Redesigning a nanobody against an actinomycete acyl carrier protein

Target, acyl carrier protein from Actinomycetes: MSTDTIEAVRGVVAQHAALERDPATLAPDDDLFDAGMTSHRSVNLMMALEEELDVEFPDSALTRETFTSLRSIATAVDQVRG
Starting binder, a 126-residue nanobody: QVQLVESGGGSVQAGGSLRLSCAASGNTFSVITVGWFRQAPGKEREGVAALILQAGRAYYADSVKGRFTVSLDNAKNTVYLQMNSLKPEDTALYYCAAAEPMYGNLTSNPEKYNYWGQGTQVTVSA

In silico complex, binder last:
Amino acid sequence: MSTDTIEAVRGVVAQHAALERDPATLAPDDDLFDAGMTSHRSVNLMMALEEELDVEFPDSALTRETFTSLRSIATAVDQVRG
Amino acid sequence: QVQLVESGGGSVQAGGSLRLSCAASGNTFSVITVGWFRQAPGKEREGVAALILQAGRAYYADSVKGRFTVSLDNAKNTVYLQMNSLKPEDTALYYCAAAEPMYGNLTSNPEKYNYWGQGTQVTVSA
Repeated sequence: MSTDTIEAVRGVVAQHAALERDPATLAPDDDLFDAGMTSHRSVNLMMALEEELDVEFPDSALTRETFTSLRSIATAVDQVRG
Repeated sequence: QVQLVESGGGSVQAGGSLRLSCAASGNTFSVITVGWFRQAPGKEREGVAALILQAGRAYYADSVKGRFTVSLDNAKNTVYLQMNSLKPEDTALYYCAAAEPMYGNLTSNPEKYNYWGQGTQVTVSA
């Protein structure tokens, strides 16, 4: 898992997730659902991540757990790039 | 609450086609995923297909890939399962199911689906 991936994810979250909190203030393990993430926003973020980072998430990665934090999202991105 | 009603089942000869419908009503805004499952006599219920409604992203069991297609008609709140090149082993009671939370392994985790239809029978004769 790479710090560069976490920062790339932070950028996509800032542009596309519409969270209630400024993504610049989120620690990597901060719970995004506490910051306004929803299932619908997670689907939108998934699509934005795939387009911006040129990845395609497998079915197994599309979980609430994946979208719980910047770190968990970045881990999933790194796994599909792998 | 969400109500699901399947239709379109019936009998067809091997090689034929059927289209199943899953009409949704109630508080359907909250539904993220619709899945299709089937159960043959004496067997466990198995996942066939799933669709993430917002993304239009579809997933299929290996046994039906290339033969079945899932789709959504937003205007009718209806999800379809187009079944082509049907085989006798496709004979089963087919269910649609809906899930509100996002979760993975959409065709292998029936326990994650919150709402279920009552099923429509598909019978494929040799």

Acyl carrier proteins ferry growing acyl chains between enzymes. The site here combines helix residues, from Ser39 to Glu50 and around Asp59 and Phe67, with a loop at Leu62 and Thr63. It offers a greasy patch (Val43, Leu62, Phe67), polar Ser39 and His40, and acidic Glu50 and Asp59. Binder residues are numbered sequentially along the chain. The starting nanobody uses all three of its binding loops: CDR1 meets His40, CDR2 reaches Val43, Glu50 and Asp59, and CDR3 covers Leu62 and Asp59. The structures are models, and each verdict on binding is computed from a predicted interface, not measured.

Trial 1. What do S30W in CDR1, Q54D in CDR2 and L106V in CDR3 do together to the starting design?
Result: The trio ranks far worse, and the starting design remains the working design. Gln54 had hydrogen-bonded to target His40 and Asn44, and Leu106 had packed against Asp59. The variant's predicted pose is too uncertain to show what replaces these contacts. Asp54 is shorter than Gln and negatively charged, which may suit this polar spot less well, but the three substitutions can't be separated.

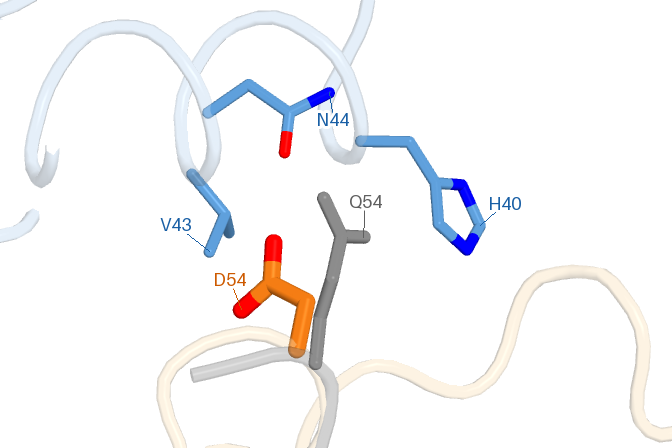
Close-up of Q54D, laid onto the earlier design's pose, with the old side chain gray, the new one orange and target residues His40, Val43 and Asn44 blue. Only one of the repeated predictions is pictured each time, with dashes for its possible hydrogen bonds; the text counts only contacts that most of the models share.

Trial 2. How does the starting design respond to Y59N in CDR2 with M102Y and T107I in CDR3?
Result: It ranks worse, so nothing is carried forward. Tyr59 had packed on target Asp59, and Met102 on Val43, Leu62 and Phe67; the new contacts can't be read with confidence. Asn59 lacks the aromatic ring, and Tyr102 brings a polar hydroxyl to a greasy patch. Either could contribute.

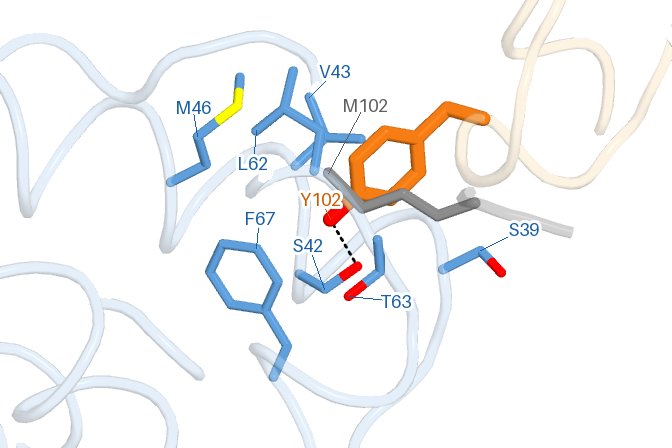
Close-up of M102Y, with target residues including Val43, Leu62 and Phe67.

Trial 3. What if I52T is made alone, in CDR2?
Result: Predicted affinity falls sharply, and Ile52 stays. It packs on target Val43, while the threonine variant gives no reliable pose. Thr is smaller and more polar than Ile, probably a poor trade beside a hydrophobic neighbor.

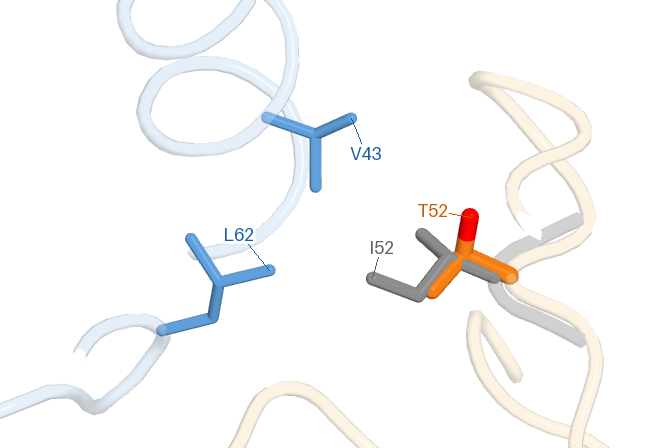
Close-up of I52T, laid onto the earlier design's pose, with target residues Val43 and Leu62.

Trial 4. What do M102L and Y103P, side by side in CDR3, change?
Result: The pair ranks far better and becomes the working design. Leu102 keeps Met's packing on target Val43, Leu62 and Phe67 and adds Thr63. Pro103, like Tyr before it, only grazes Leu62 and Thr63. Elsewhere, Gln54 gains a hydrogen bond to His40, and Asn105 now pairs backbone to backbone with Asp59. Compact, greasy Leu seems to suit the patch, though the gain belongs to the pair.

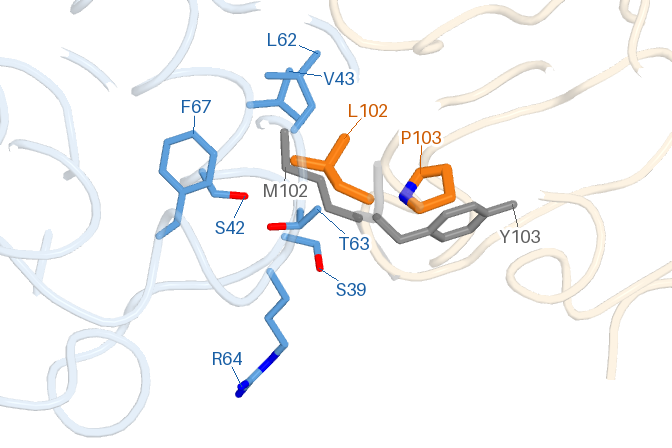
Close-up of M102L + Y103P, with target residues including Val43, Leu62, Thr63 and Phe67.

Trial 5. Can CDR3 take a larger residue at position 104, through G104L?
Result: Predicted affinity falls by a wide margin, and Gly104 stays. Its backbone had hydrogen-bonded with that of target Leu62; Leu104 loses this bond and makes only slight contact with Thr63. Also gone are Gln54's packing on His40, Leu102's on Val43 and Asn105's backbone pairing with Asp59. The likely problem is size, since glycine has no side chain to accommodate.

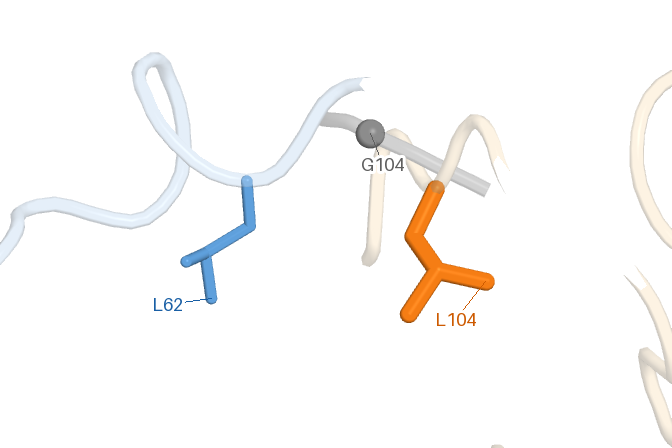
Close-up of G104L, with the old binder laid onto the new pose and target residue Leu62.

Trial 6. What happens with V31E in CDR1, Y59N in CDR2 and G104K in CDR3?
Result: This combination ranks far worse and is dropped. Val31 had lightly touched target His40, Tyr59 had packed on Asp59, and Gly104 had paired with Leu62's backbone. No trustworthy pose shows what follows. Lys104 puts a long side chain where there was none, a plausible cause, but one that can't be isolated here.

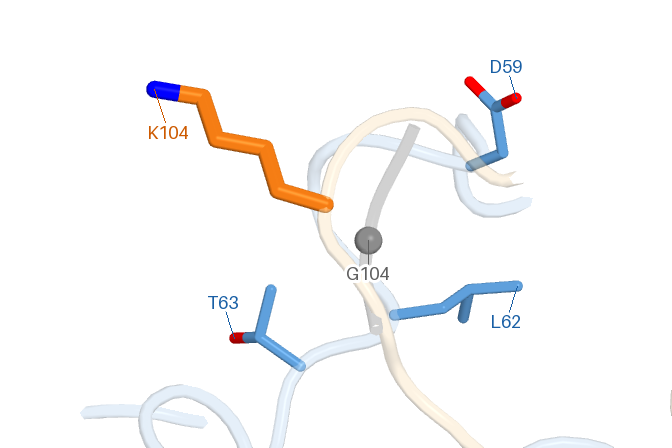
Close-up of G104K, laid onto the earlier design's pose, with target residues Asp59, Leu62 and Thr63.

Trial 7. What do V31I and T33V in CDR1 do alongside N105D in CDR3?
Result: The trio ranks better, and all three substitutions join the working design. Ile31 still only brushes target His40, and residue 33 has no steady contact before or after. Asp105 keeps the backbone pairing with Asp59 and the packing on Ser60, despite placing like charges close together. Nearby, Glu100 gains a hydrogen bond to Ser39, and Pro101 packs on Arg64. Those new contacts may help, but no single substitution can claim the gain.

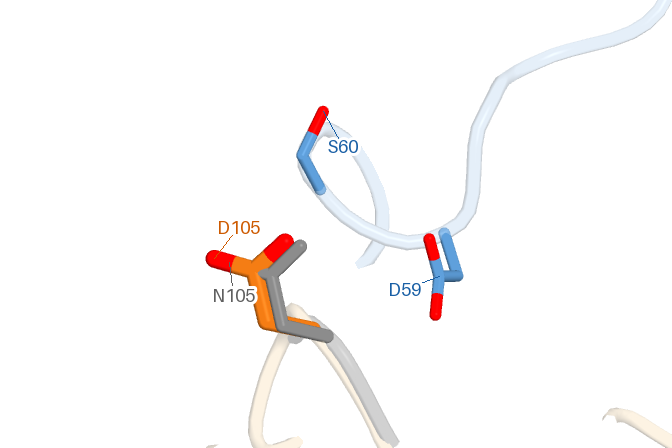
Close-up of N105D, with target residues Asp59 and Ser60.

Trial 8. Do the close swaps I52L in CDR2 and L102I in CDR3 work when joined by L106H?
Result: They rank far worse together, and the working design is unchanged. Leu52 still packs on target Val43, and His106 even adds a hydrogen bond to Asp59. Ile102, however, loses Thr63 and Phe67. Phe29's packing on His40 and the contacts of Glu100 with Ser39 and Pro101 with Arg64 disappear too. Ile's different branching may fill the patch less well than Leu's, though the bundle leaves this open.

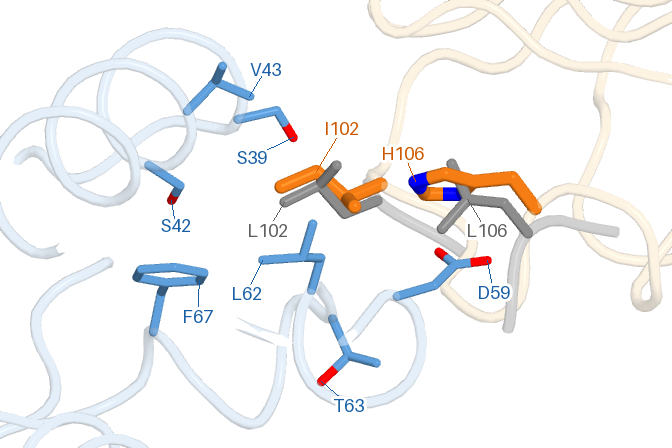
Close-up of L102I + L106H, with target residues including Val43, Asp59, Leu62, Thr63 and Phe67.

Trial 9. What does T107H do at the end of the CDR3 contact region?
Result: This single substitution sends predicted affinity down steeply, so Thr107 stays. Both residues merely graze target Asp59. The losses are elsewhere: Glu100's bond to Ser39, Pro101's packing on Arg64 and Asp105's backbone pairing with Asp59. The bulkier His may disturb the loop, but its own contacts don't show how.

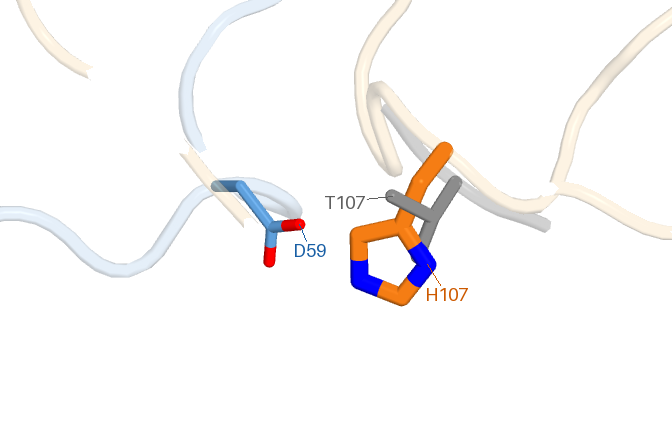
Close-up of T107H, with target residue Asp59.

Trial 10. What if CDR3 loses its proline at 101, through P101G?
Result: The design ranks better, and Gly101 is carried forward. Pro101's packing on target Arg64 is lost, leaving only a light touch on Ser39. Glu100 now reaches Ser39 with a backbone hydrogen bond in place of its side-chain one. Having no side chain, glycine may let this stretch settle more easily.

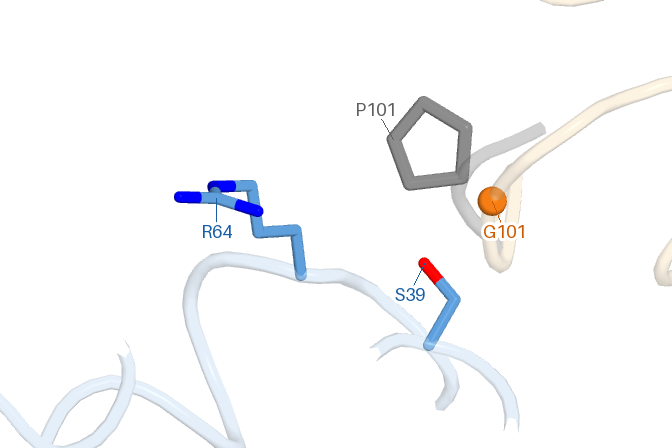
Close-up of P101G, with target residues Ser39 and Arg64.

Trial 11. Is a single methyl group tolerable at position 104, as G104A?
Result: The variant ranks worse, and Gly104 is kept. Ala104 preserves the backbone hydrogen bond with target Leu62. Leu106 gains packing on Leu62 but loses its backbone hydrogen bond to Asp59. Even this small increase in size appears unwelcome.

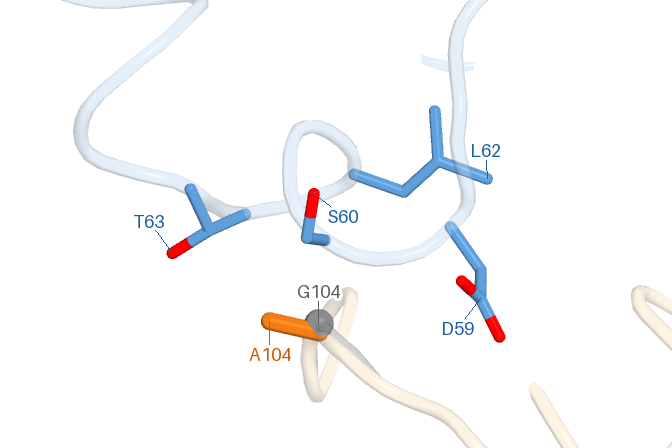
Close-up of G104A, with target residues Asp59, Ser60, Leu62 and Thr63.

Trial 12. How do R57K in CDR2 and L102V + D105N in CDR3 fare?
Result: Predicted affinity drops heavily, and none of the three is kept. Lys57 maintains the salt bridge with target Glu50, and Asn105 holds its backbone pairing with Asp59 and packing on Ser60. Val102 keeps Leu62 but loses Val43, Thr63 and Phe67. The shorter Val probably fills the patch poorly, though the others may contribute.

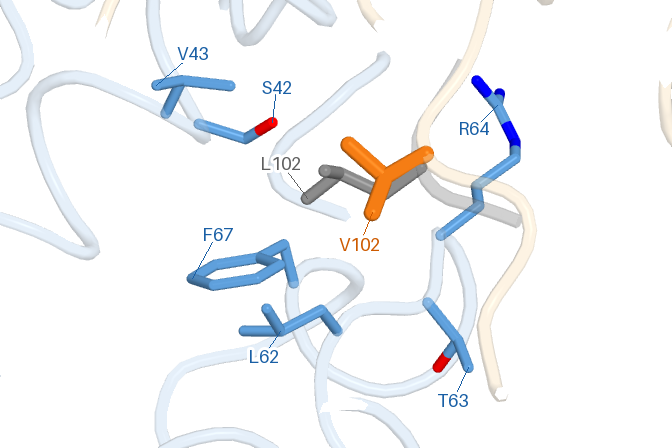
Close-up of L102V, with target residues including Val43, Leu62, Thr63 and Phe67.

Trial 13. What does D105N do by itself?
Result: It ranks about level with the working design, which keeps Asp105. Asn105 retains the backbone pairing with target Asp59 and the packing on Ser60, and it removes the clash of like charges. Leu106, however, loses its backbone hydrogen bond to Asp59. The two effects may roughly cancel.

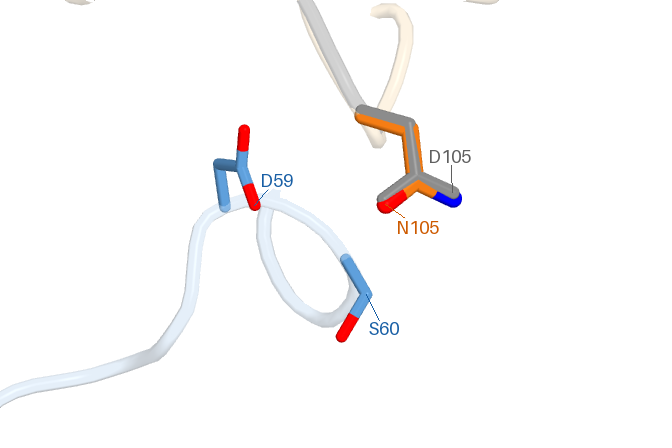
Close-up of D105N, with target residues Asp59 and Ser60.

Trial 14. What if I31V, Y59K and G104H touch all three loops at once?
Result: The combination ranks far worse and is set aside. Lys59 still packs on target Asp59, but His104 gives up the backbone bond with Leu62 for faint contact with Thr63 and Glu65. Arg57 and Ile52 gain packing on Leu62, while Leu102 loses its own there; Phe29's packing on His40 and Glu100's bond to Ser39 also vanish. His104's bulk is a likely contributor, not a proven one.

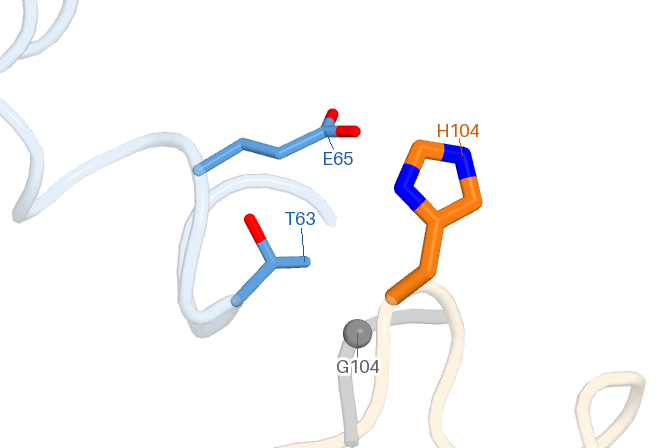
Close-up of G104H, with the old binder laid onto the new pose and target residues Thr63 and Glu65.

Trial 15. Can CDR3 use two larger side chains, L102F + G104K?
Result: Predicted affinity falls far below that of the working design, which stands. Phe102 keeps all of Leu's packing and adds target Ser42. Lys104 packs on Thr63 but loses the backbone bond with Leu62, and Asp105 loses both Asp59 and Ser60. Added bulk seems to cost more than its contacts return, although the pair can't be split.

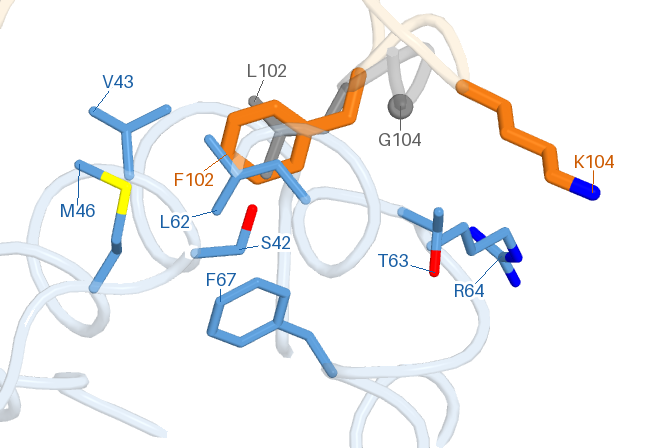
Close-up of L102F + G104K, with target residues including Ser42, Val43, Leu62, Thr63 and Phe67.

Trial 16. What do A55L and Y59R in CDR2 bring when combined with L106F in CDR3?
Result: The trio ranks worse, and the working design holds. Leu55 packs on target Val43 as well as Met47, and Arg59 adds a salt bridge with Asp59. Phe106 still packs on Asp59 but loses its backbone hydrogen bond there. That loss may matter, but the contacts don't fully explain the drop.

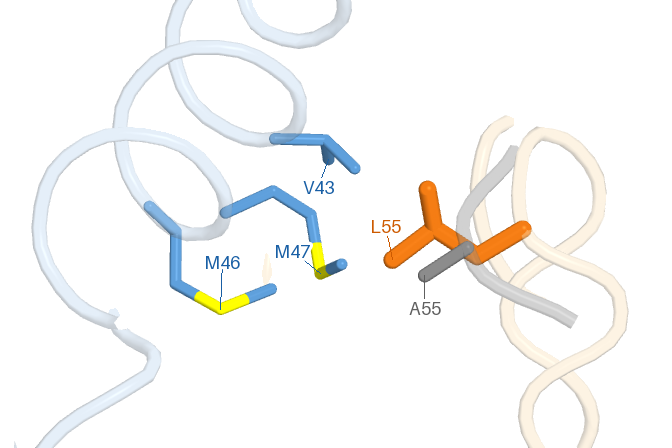
Close-up of A55L, with target residues Val43, Met46 and Met47.

Trial 17. Does a polar ring suit CDR1 at position 31, through I31H?
Result: It ranks worse, so Ile31 remains. Both side chains only skim target His40, and no other listed contact changes. His is more polar than Ile, which may suit this position less, but the contacts themselves offer no explanation.

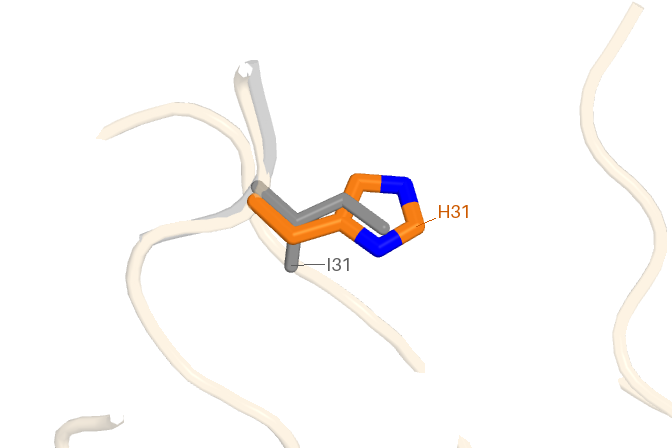
Close-up of I31H; no target residue is close enough to be drawn.

Trial 18. What follows from trimming CDR1 with I32V while adding G104T in CDR3?
Result: The pair ranks far worse and is not adopted. Val32 touches target Ser39 and His40 only weakly, where Ile32 had packed on both. Thr104 packs on Thr63 but loses the backbone bond with Leu62. Phe29 lets go of His40, and Glu100 of Ser39. A smaller residue at 32 and a larger one at 104 may both hurt.

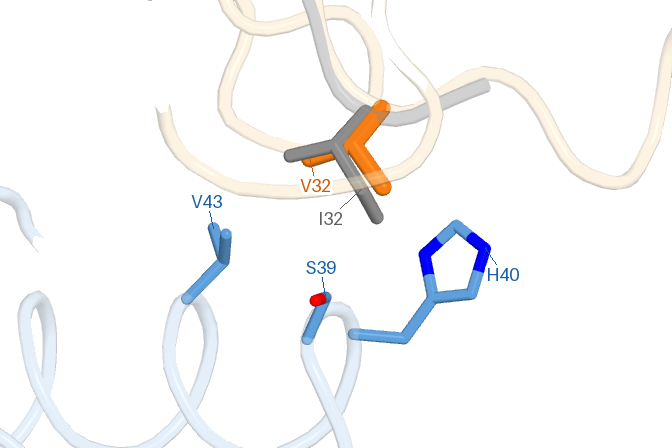
Close-up of I32V, with target residues Ser39, His40 and Val43.

The best design overall is therefore the one reached with P101G. It carries V31I, T33V, P101G, M102L, Y103P and N105D, and is predicted to bind far better than the start.

Final binder: QVQLVESGGGSVQAGGSLRLSCAASGNTFSIIVVGWFRQAPGKEREGVAALILQAGRAYYADSVKGRFTVSLDNAKNTVYLQMNSLKPEDTALYYCAAAEGLPGDLTSNPEKYNYWGQGTQVTVSA

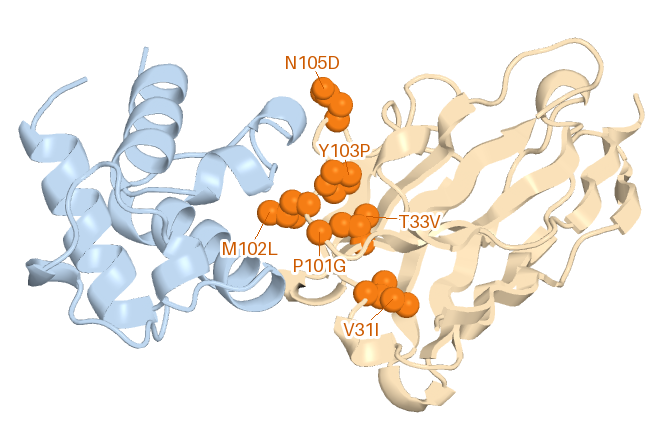
The whole final complex, with the target pale blue, the binder pale orange and the side chains that differ from the start shown as orange spheres.

What does this target want from a binder? The predictions favor a compact, greasy side chain at 102, where Leu covers Val43, Leu62, Thr63 and Phe67. Val, Ile and Phe all sat in combinations that ranked far worse, so their separate costs are unknown. Position 104 favors glycine: Leu and Ala each hurt alone, and Lys, His and Thr appeared only in losing combinations. Gly is also favored over Pro at 101.

In CDR2, Ile52 suits Val43, and replacing it with Thr is costly. Gln54 serves the polar His40 and Asn44, while a positive charge at 57 answers Glu50. Tyr59 packs on Asp59; Asn, Lys and Arg there came only in combinations that fell. In CDR1, Phe29 and Ile32 cover His40, though Phe29 was never varied and Ile32 only alongside another substitution. Ile is favored over His at 31.

Position 105 is more forgiving, with Asp and Asn nearly equal, seemingly because its backbone does much of the work. Thr107 is best left alone, since His there is predicted to be costly. The main things to avoid are bulk at 104, polarity at 52 and judging a substitution by its new contacts alone: several variants gained contacts and still ranked worse.